# Side-chain variants of a nanobody modelled against ENPP4

The target was human ENPP4 (UniProt Q9Y6X5).

Target sequence: LPPKLLLVSFDGFRADYLKNYEFPHLQNFIKEGVLVEHVKNVFITKTFPNHYSIVTGLYEESHGIVANSMYDAVTKKHFSDSNDKDPFWWNEAVPIWVTNQLQENRSSAAAMWPGTDVPIHDTISSYFMNYNSSVSFEERLNNITMWLNNSNPPVTFATLYWEEPDASGHKYGPEDKENMSRVLKKIDDLIGDLVQRLKMLGLWENLNVIITSDHGMTQCSQDRLINLDSCIDHSYYTLIDLSPVAAILPKINRTEVYNKLKNCSPHMNVYLKEDIPNRFYYQHNDRIQPIILVADEGWTIVLNESSQKLGDHGYDNSLPSMHPFLAAHGPAFHKGYKHSTINIVDIYPMMCHILGLKPHPNNGTFGHTKCLLVDQWCI

Starting nanobody, numbered sequentially and not by an antibody scheme: QVQLVESGGGLVQPGGSLRLSCVASGFTFSAYEFTAIGWFRQAPGKEREGLSDIFGRSESYNSYSDSVKGRFTISRDNAKNTVYLQMNSLKPEDTAVYYCAAGEYVVISEEMTYDYWGQGTQVTVSS

Backbone model:
Amino acid sequence: LPPKLLLVSFDGFRADYLKNYEFPHLQNFIKEGVLVEHVKNVFITKTFPNHYSIVTGLYEESHGIVANSMYDAVTKKHFSDSNDKDPFWWNEAVPIWVTNQLQENRSSAAAMWPGTDVPIHDTISSYFMNYNSSVSFEERLNNITMWLNNSNPPVTFATLYWEEPDASGHKYGPEDKENMSRVLKKIDDLIGDLVQRLKMLGLWENLNVIITSDHGMTQCSQDRLINLDSCIDHSYYTLIDLSPVAAILPKINRTEVYNKLKNCSPHMNVYLKEDIPNRFYYQHNDRIQPIILVADEGWTIVLNESSQKLGDHGYDNSLPSMHPFLAAHGPAFHKGYKHSTINIVDIYPMMCHILGLKPHPNNGTFGHTKCLLVDQWCI
Amino acid sequence: QVQLVESGGGLVQPGGSLRLSCVASGFTFSAYEFTAIGWFRQAPGKEREGLSDIFGRSESYNSYSDSVKGRFTISRDNAKNTVYLQMNSLKPEDTAVYYCAAGEYVVISEEMTYDYWGQGTQVTVSS
């Protein structure tokens, strides 16, 4: 039988939620599979870049989705809520669902994973949903399981995306125990529904399932605001992205804009593009603007307004609060194994191995994940 | 077409109570996981202030601003597609136009976007 893989993301699922809240269904999933307690994601620790890093194995500078809001000075295109479906943005890399779809006698399916409703290199999965946040988890799951079970050629790679706990994390903050407990219990119930549905359809024993996330969440506060308007006039720059990593396109001399910003706040680092720390792997793409501002954890860059977010992400990827987890179950994976950490880019070569796909050049290291797999020597 | 209609405003003495209602049509609060409906207010010469909302399908996902926590209670009747704001221990500072608003979470911007607003109902707290 061809190997099959379902990749599931619960957006904004901070790694330490597993220790701080009850997850009976997810813990049963982990008990019969594997857990990676921390996944070190890529900078910036935002949704679109990290979801694309999972499926390409590339740092953001290499895959070209460098933020949730971007500008390309050559084409004068803006990437935003209303313009995220232009293949131009996604074509700097080849995601795993494209590689899988192009294999003889295989197809791919997708339920809402970022980028899966875009034709990338003129290829889109045979089965996909246009992004629509109003579609319930149950409907997403119904479509994915139908496609996994009844497609010709067979679906061998499928993705499933859910917006929680990110939405609630932004709204309430990770420190709001009452609200986060209710949200996380609901997510655990959805994981239980997922597992039960796969069992009832006869898919569970022969399907590899990865449950992961793109980033965590940290607490914000109205006491921790950086007012950009108090430091620099709007007329001196174009704002491409605001918080917690601001992307600044100078309208005047770059050095002059930098000098106005560098002492704006002790809680914000200001980088010329060439001075961005090498450990971020966030420099070598034209979509990265000439100046970026990186707020300290829990600080929010605002214009002349208060922030409505009580939680946020996008900060330095060395911060434990920015790290998600990874759990997996299926014939490719050990039972009851725990691993401390991997890099998020390592997930791609592991998935390629499970599916028998040749990975494109990437930044992942297969050796970091081989201890999760039954067919690899790691004892 | 989404419509939100507020009612229940009026004149009340300090320390008194009022209950606001917001009836929705063209939008079912309990059908969608990533939607919110809530209450805002705006006093003359001030910016609009968020007070309380209910997020998701469950009433257990309520939030309150610090200015009203402990005094105001939001609730929902899914059968009537109606959201309520019970306002107790009212103060003159609570004098404002109160708006019901509905919106949804937008993934790429990572914020709630309230696109639908009622016309507002006046609350005046005065002796």

All structures and binding outcomes described here were predicted by computation, and none was measured.

## Trial 1: D53->Q and E110->L

In the starting binder, the first parent, D53 of CDR2 formed a salt bridge with target K171. E110 of CDR3 paired with target K46 and K309 and hydrogen-bonded to N68 and H313. Together, D53->Q and E110->L were predicted to destabilize the complex severely, and the parent was kept. No reliable binding mode emerged. Removing two carboxylates that faced lysines was the likely cause, although their shares could not be separated.

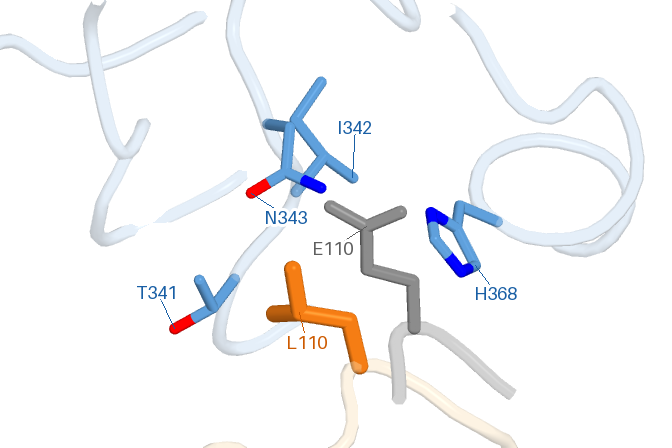
E110->L, with the old binder laid onto the new pose near target T341, I342, N343 and H368 (old side chain gray, new one orange, target residues blue). Throughout, dashed lines are the polar contacts of just the one model drawn; some don't hold up in repeat predictions, and the text doesn't count them.

## Trial 2: E33->D, N62->T and E110->D

Binder E33 in CDR1 lay against target W162 and paired with K186, while N62 in CDR2 only grazed target N179. Binder E110, despite its favorable contacts, sat near the like charge of target D312. The combination of E33->D, N62->T and E110->D was expected to enhance affinity greatly and became the parent.

D33 kept target W162 but lost the salt bridge, and T62 remained marginal. D110 retained target K46 and H313 and gained a hydrogen bond to H170, but gave up the bonds to K309 and N68 and lay near both D166 and D312. The shorter acid may have fitted this polar site better, but the contacts did not explain so large a gain, and no single edit could be credited.

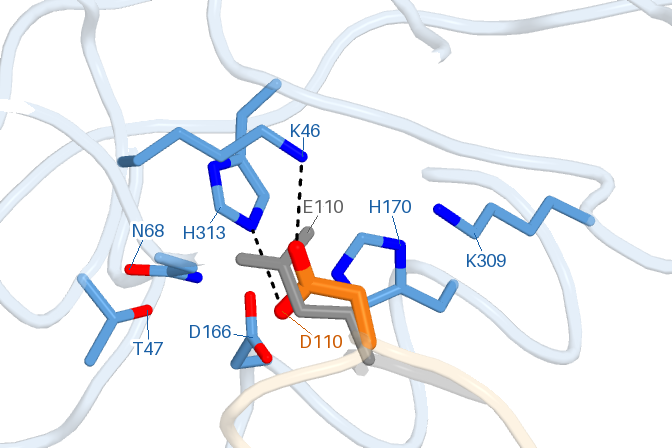
E110->D among target K46, N68, D166, H170, K309 and H313.

## Trial 3: D33->M

D33->M placed a longer, uncharged side chain where the binder met target W162. The variant was predicted to bind far more weakly and was dropped. It could not be placed on the target with confidence, which suggested that a short or acidic residue mattered here despite the aromatic neighbor, perhaps by shaping CDR1.

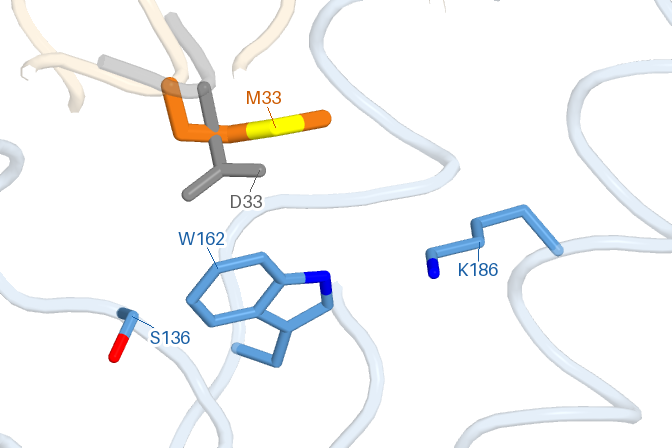
D33->M with target S136, W162 and K186.

## Trial 4: Y32->S

Y32->S removed a CDR1 ring that rested on target S134. Predicted affinity was essentially unchanged, and the parent stayed. Serine still reached S134, with some contacts shifting elsewhere, so the ring appeared dispensable.

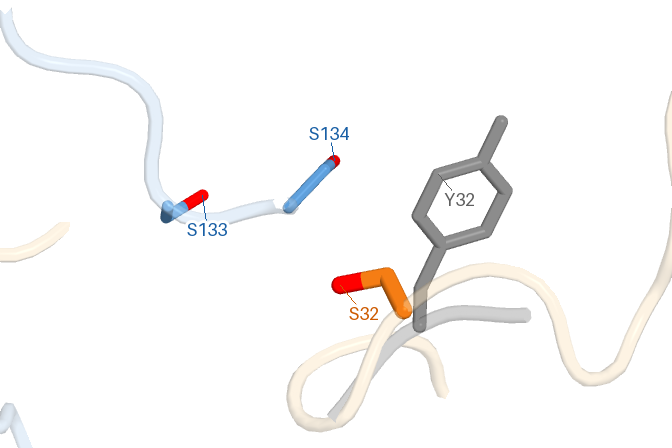
Y32->S beside target S133 and S134.

## Trial 5: D53->L and T62->N

D53->L removed the binder's charge opposite target K171, and T62->N restored the starting residue at the fringe of target N179. A large reduction in affinity was expected, and neither edit was retained. The model gave no dependable pose. Because N62 had been compatible with the starting interface, the lost salt bridge was the likelier cause, although D53 was never edited alone.

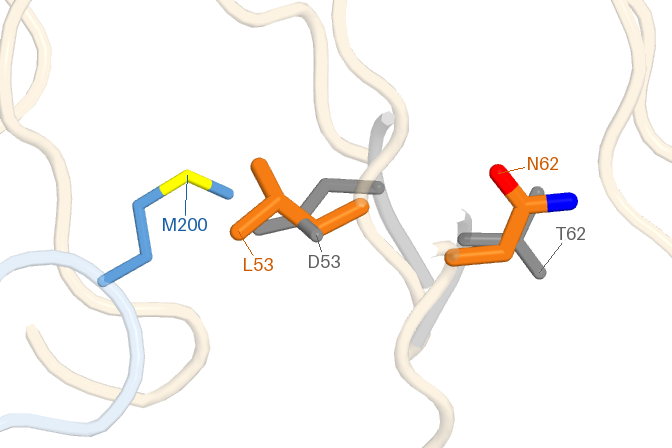
D53->L and T62->N, with the old binder laid onto the new pose and target M200 drawn.

## Trial 6: E59->K

E59->K reversed the charge of a CDR2 residue that had no consistent target partner. This edit was predicted to destabilize the complex strongly and was discarded. The binder's placement became uncertain, leaving no contacts to explain the result. Longer-range repulsion was one possibility, since CDR2 faced target K171, R182 and K186.

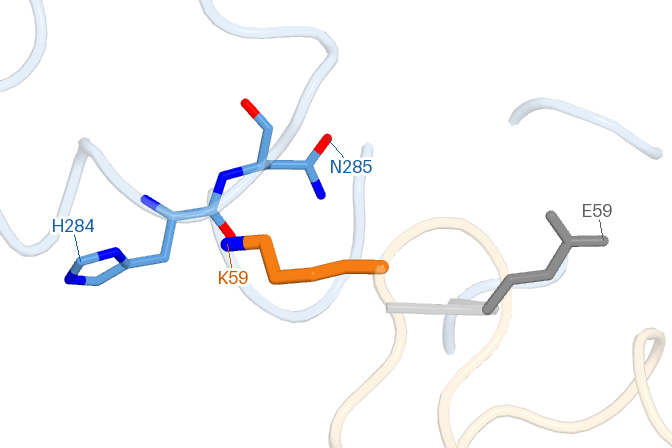
E59->K, with the old binder laid onto the new pose near target H284 and N285.

## Trial 7: F55->W

F55->W enlarged a CDR2 ring that lay against target A167 and K171. The resulting design was predicted to bind more tightly and replaced the parent. W55 covered target K171 and Y172, while the backbones of binder S60 and T62 gained hydrogen bonds to target R182 and Y172, respectively. The broader indole probably helped seat CDR2 along this helical surface.

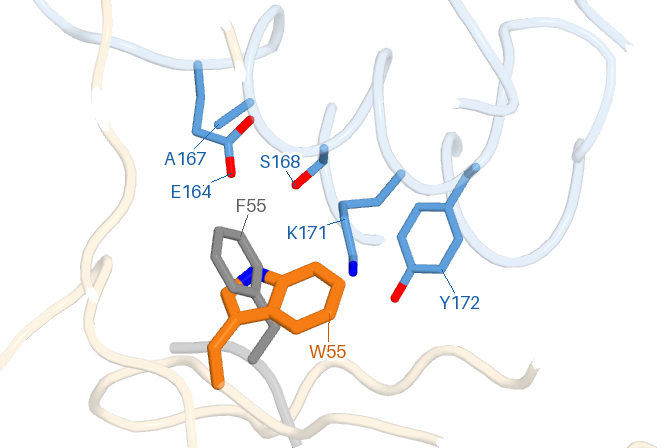
F55->W against target A167, S168, K171 and Y172.

## Trial 8: I108->Y

Binder I108 in CDR3 nestled among target F48, N68, F79, S80 and D81, with a backbone hydrogen bond to N68. I108->Y was predicted neither to stabilize nor to destabilize the complex appreciably, so isoleucine remained. Tyrosine preserved most of the packing and hydrogen-bonded to target D84 but lost N68, a trade that may have roughly balanced.

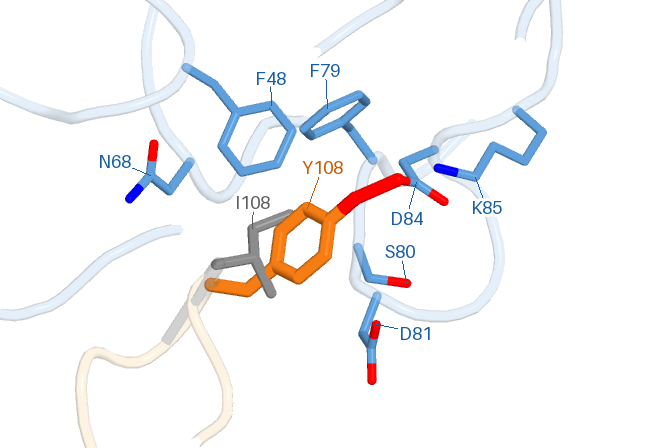
I108->Y among target F48, N68, F79, S80, D81 and D84.

## Trial 9: M112->F

M112->F introduced a ring at a CDR3 position without a steady target contact. Little change in affinity was expected, and the edit was not carried forward. F112 reached target K171, but this packing, with the rearrangements around it, apparently brought no net benefit.

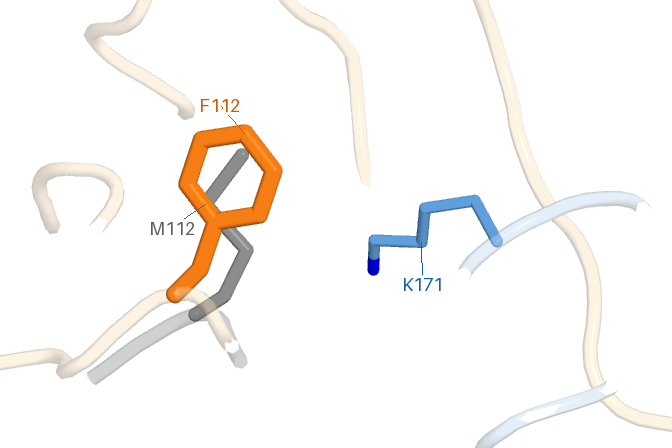
M112->F beside target K171.

## Trial 10: M112->S

M112->S exchanged the same unengaged binder methionine for a small polar residue. Much weaker binding was predicted, and the parent again stood. No trustworthy pose was obtained. Since methionine and phenylalanine were both tolerated, hydrophobic bulk here may have supported the conformation of CDR3 even without touching the target.

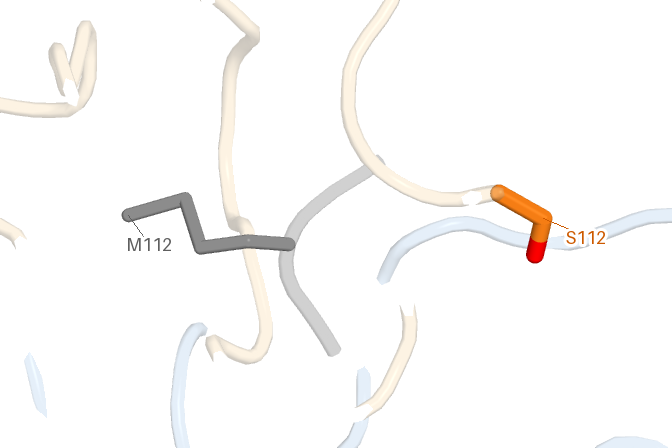
M112->S, with the old binder laid onto the new pose and no target residue close enough to draw.

## Trial 11: M112->W

M112->W replaced that methionine, which lacked a regular target partner, with a larger ring able to donate a hydrogen bond. The edit was predicted to stabilize the complex and entered the parent. W112 lay against target A167 and K171 and hydrogen-bonded to the A167 backbone. Binder W55 also gained a hydrogen bond to target S168, as did binder Y105 to target H170. Tryptophan probably combined the bulk that serine lacked with a polar anchor that phenylalanine could not offer.

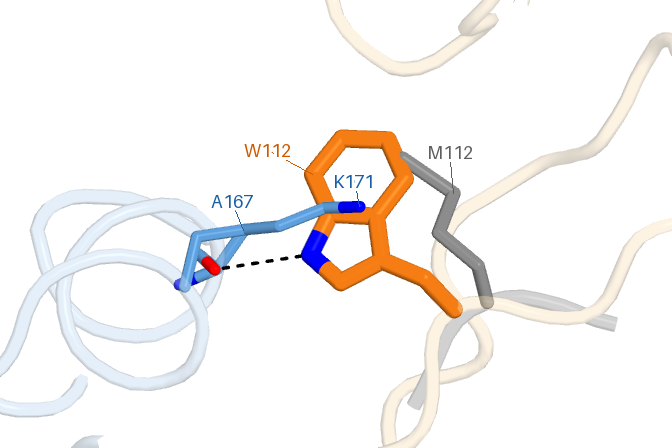
M112->W against target A167 and K171.

## Trial 12: F34->I

Binder F34 in CDR1 spanned target W162, E163, E164 and A167. F34->I was expected to reduce affinity and was not kept. Isoleucine held target E163 and E164 and touched S133, but lost W162 and A167. The branched side chain seemed unable to cover the same surface as a flat ring, and a new salt bridge from binder E59 to target K186 did not compensate.

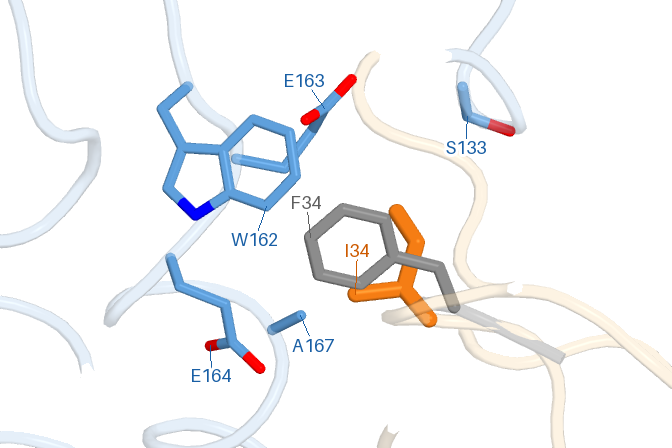
F34->I among target S133, W162, E163, E164 and A167.

## Trial 13: R57->L

R57->L shortened and neutralized a CDR2 side chain that leaned on target S136. This variant was predicted to bind more weakly, so arginine was retained. Leucine made no lasting target contact, although binder S58 gained a hydrogen bond to target K186. Arginine's reach and polarity probably suited this loop better.

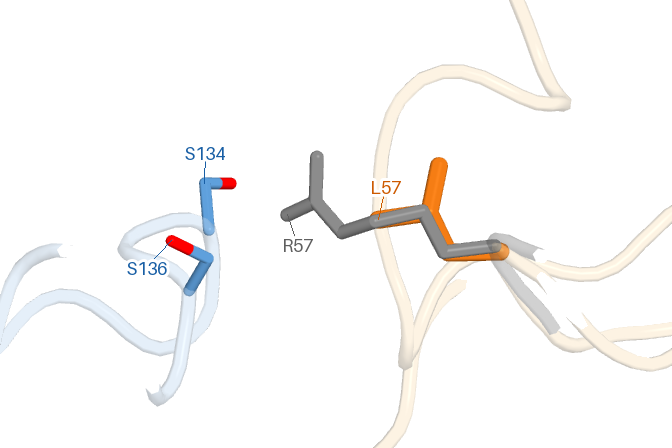
R57->L near target S134 and S136.

## Trial 14: Y105->I

Binder Y105 in CDR3 hydrogen-bonded to target D166 and H170 and rested against A167 and H170. With Y105->I, affinity was expected to fall, and the parent was unchanged. Isoleucine kept only target A167, and binder Y114 also lost its hydrogen bond to target K171. The site appeared to favor tyrosine's combination of ring and hydroxyl over hydrophobic contact alone.

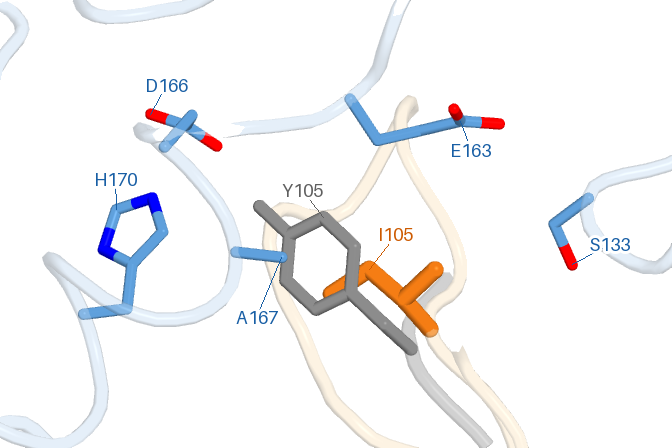
Y105->I with target D166, A167 and H170.

## The resulting design and the target's preferences

The best design of the series came from trial 11 and carried E33->D, F55->W, N62->T, E110->D and M112->W. It was predicted to bind far more tightly than the starting nanobody, through a confidently modelled interface.

Final sequence: QVQLVESGGGLVQPGGSLRLSCVASGFTFSAYDFTAIGWFRQAPGKEREGLSDIWGRSESYTSYSDSVKGRFTISRDNAKNTVYLQMNSLKPEDTAVYYCAAGEYVVISDEWTYDYWGQGTQVTVSS

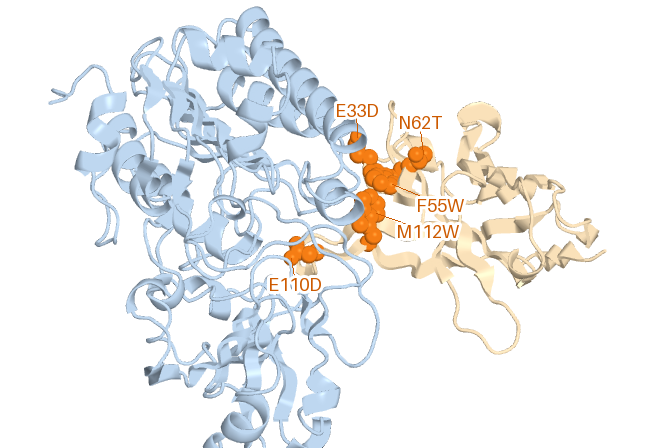
The whole final complex, with the target pale blue, the binder pale orange and the side chains that differ from the start as orange spheres.

The predictions favored aromatic binder residues around the target stretch from W162 to Y172: phenylalanine at 34 for broad packing, and tryptophans at 55 and 112 and tyrosine at 105 for packing combined with hydrogen bonds. They also favored aspartate at binder positions 33, 53 and 110, facing target W162, K171 and K46, respectively, although the evidence for 53 and 110 came only from combined edits. Arginine was preferred to leucine at 57. Position 108 accepted either isoleucine or tyrosine against target F48 and F79, and position 32 needed no ring.

The binder changes that the predictions disfavored were neutralizing those acids, placing lysine at 59, shrinking 112 to serine, and exchanging the rings at 34 or 105 for isoleucine. At 59 and 112, the absence of a steady target contact did not make a residue safe to replace.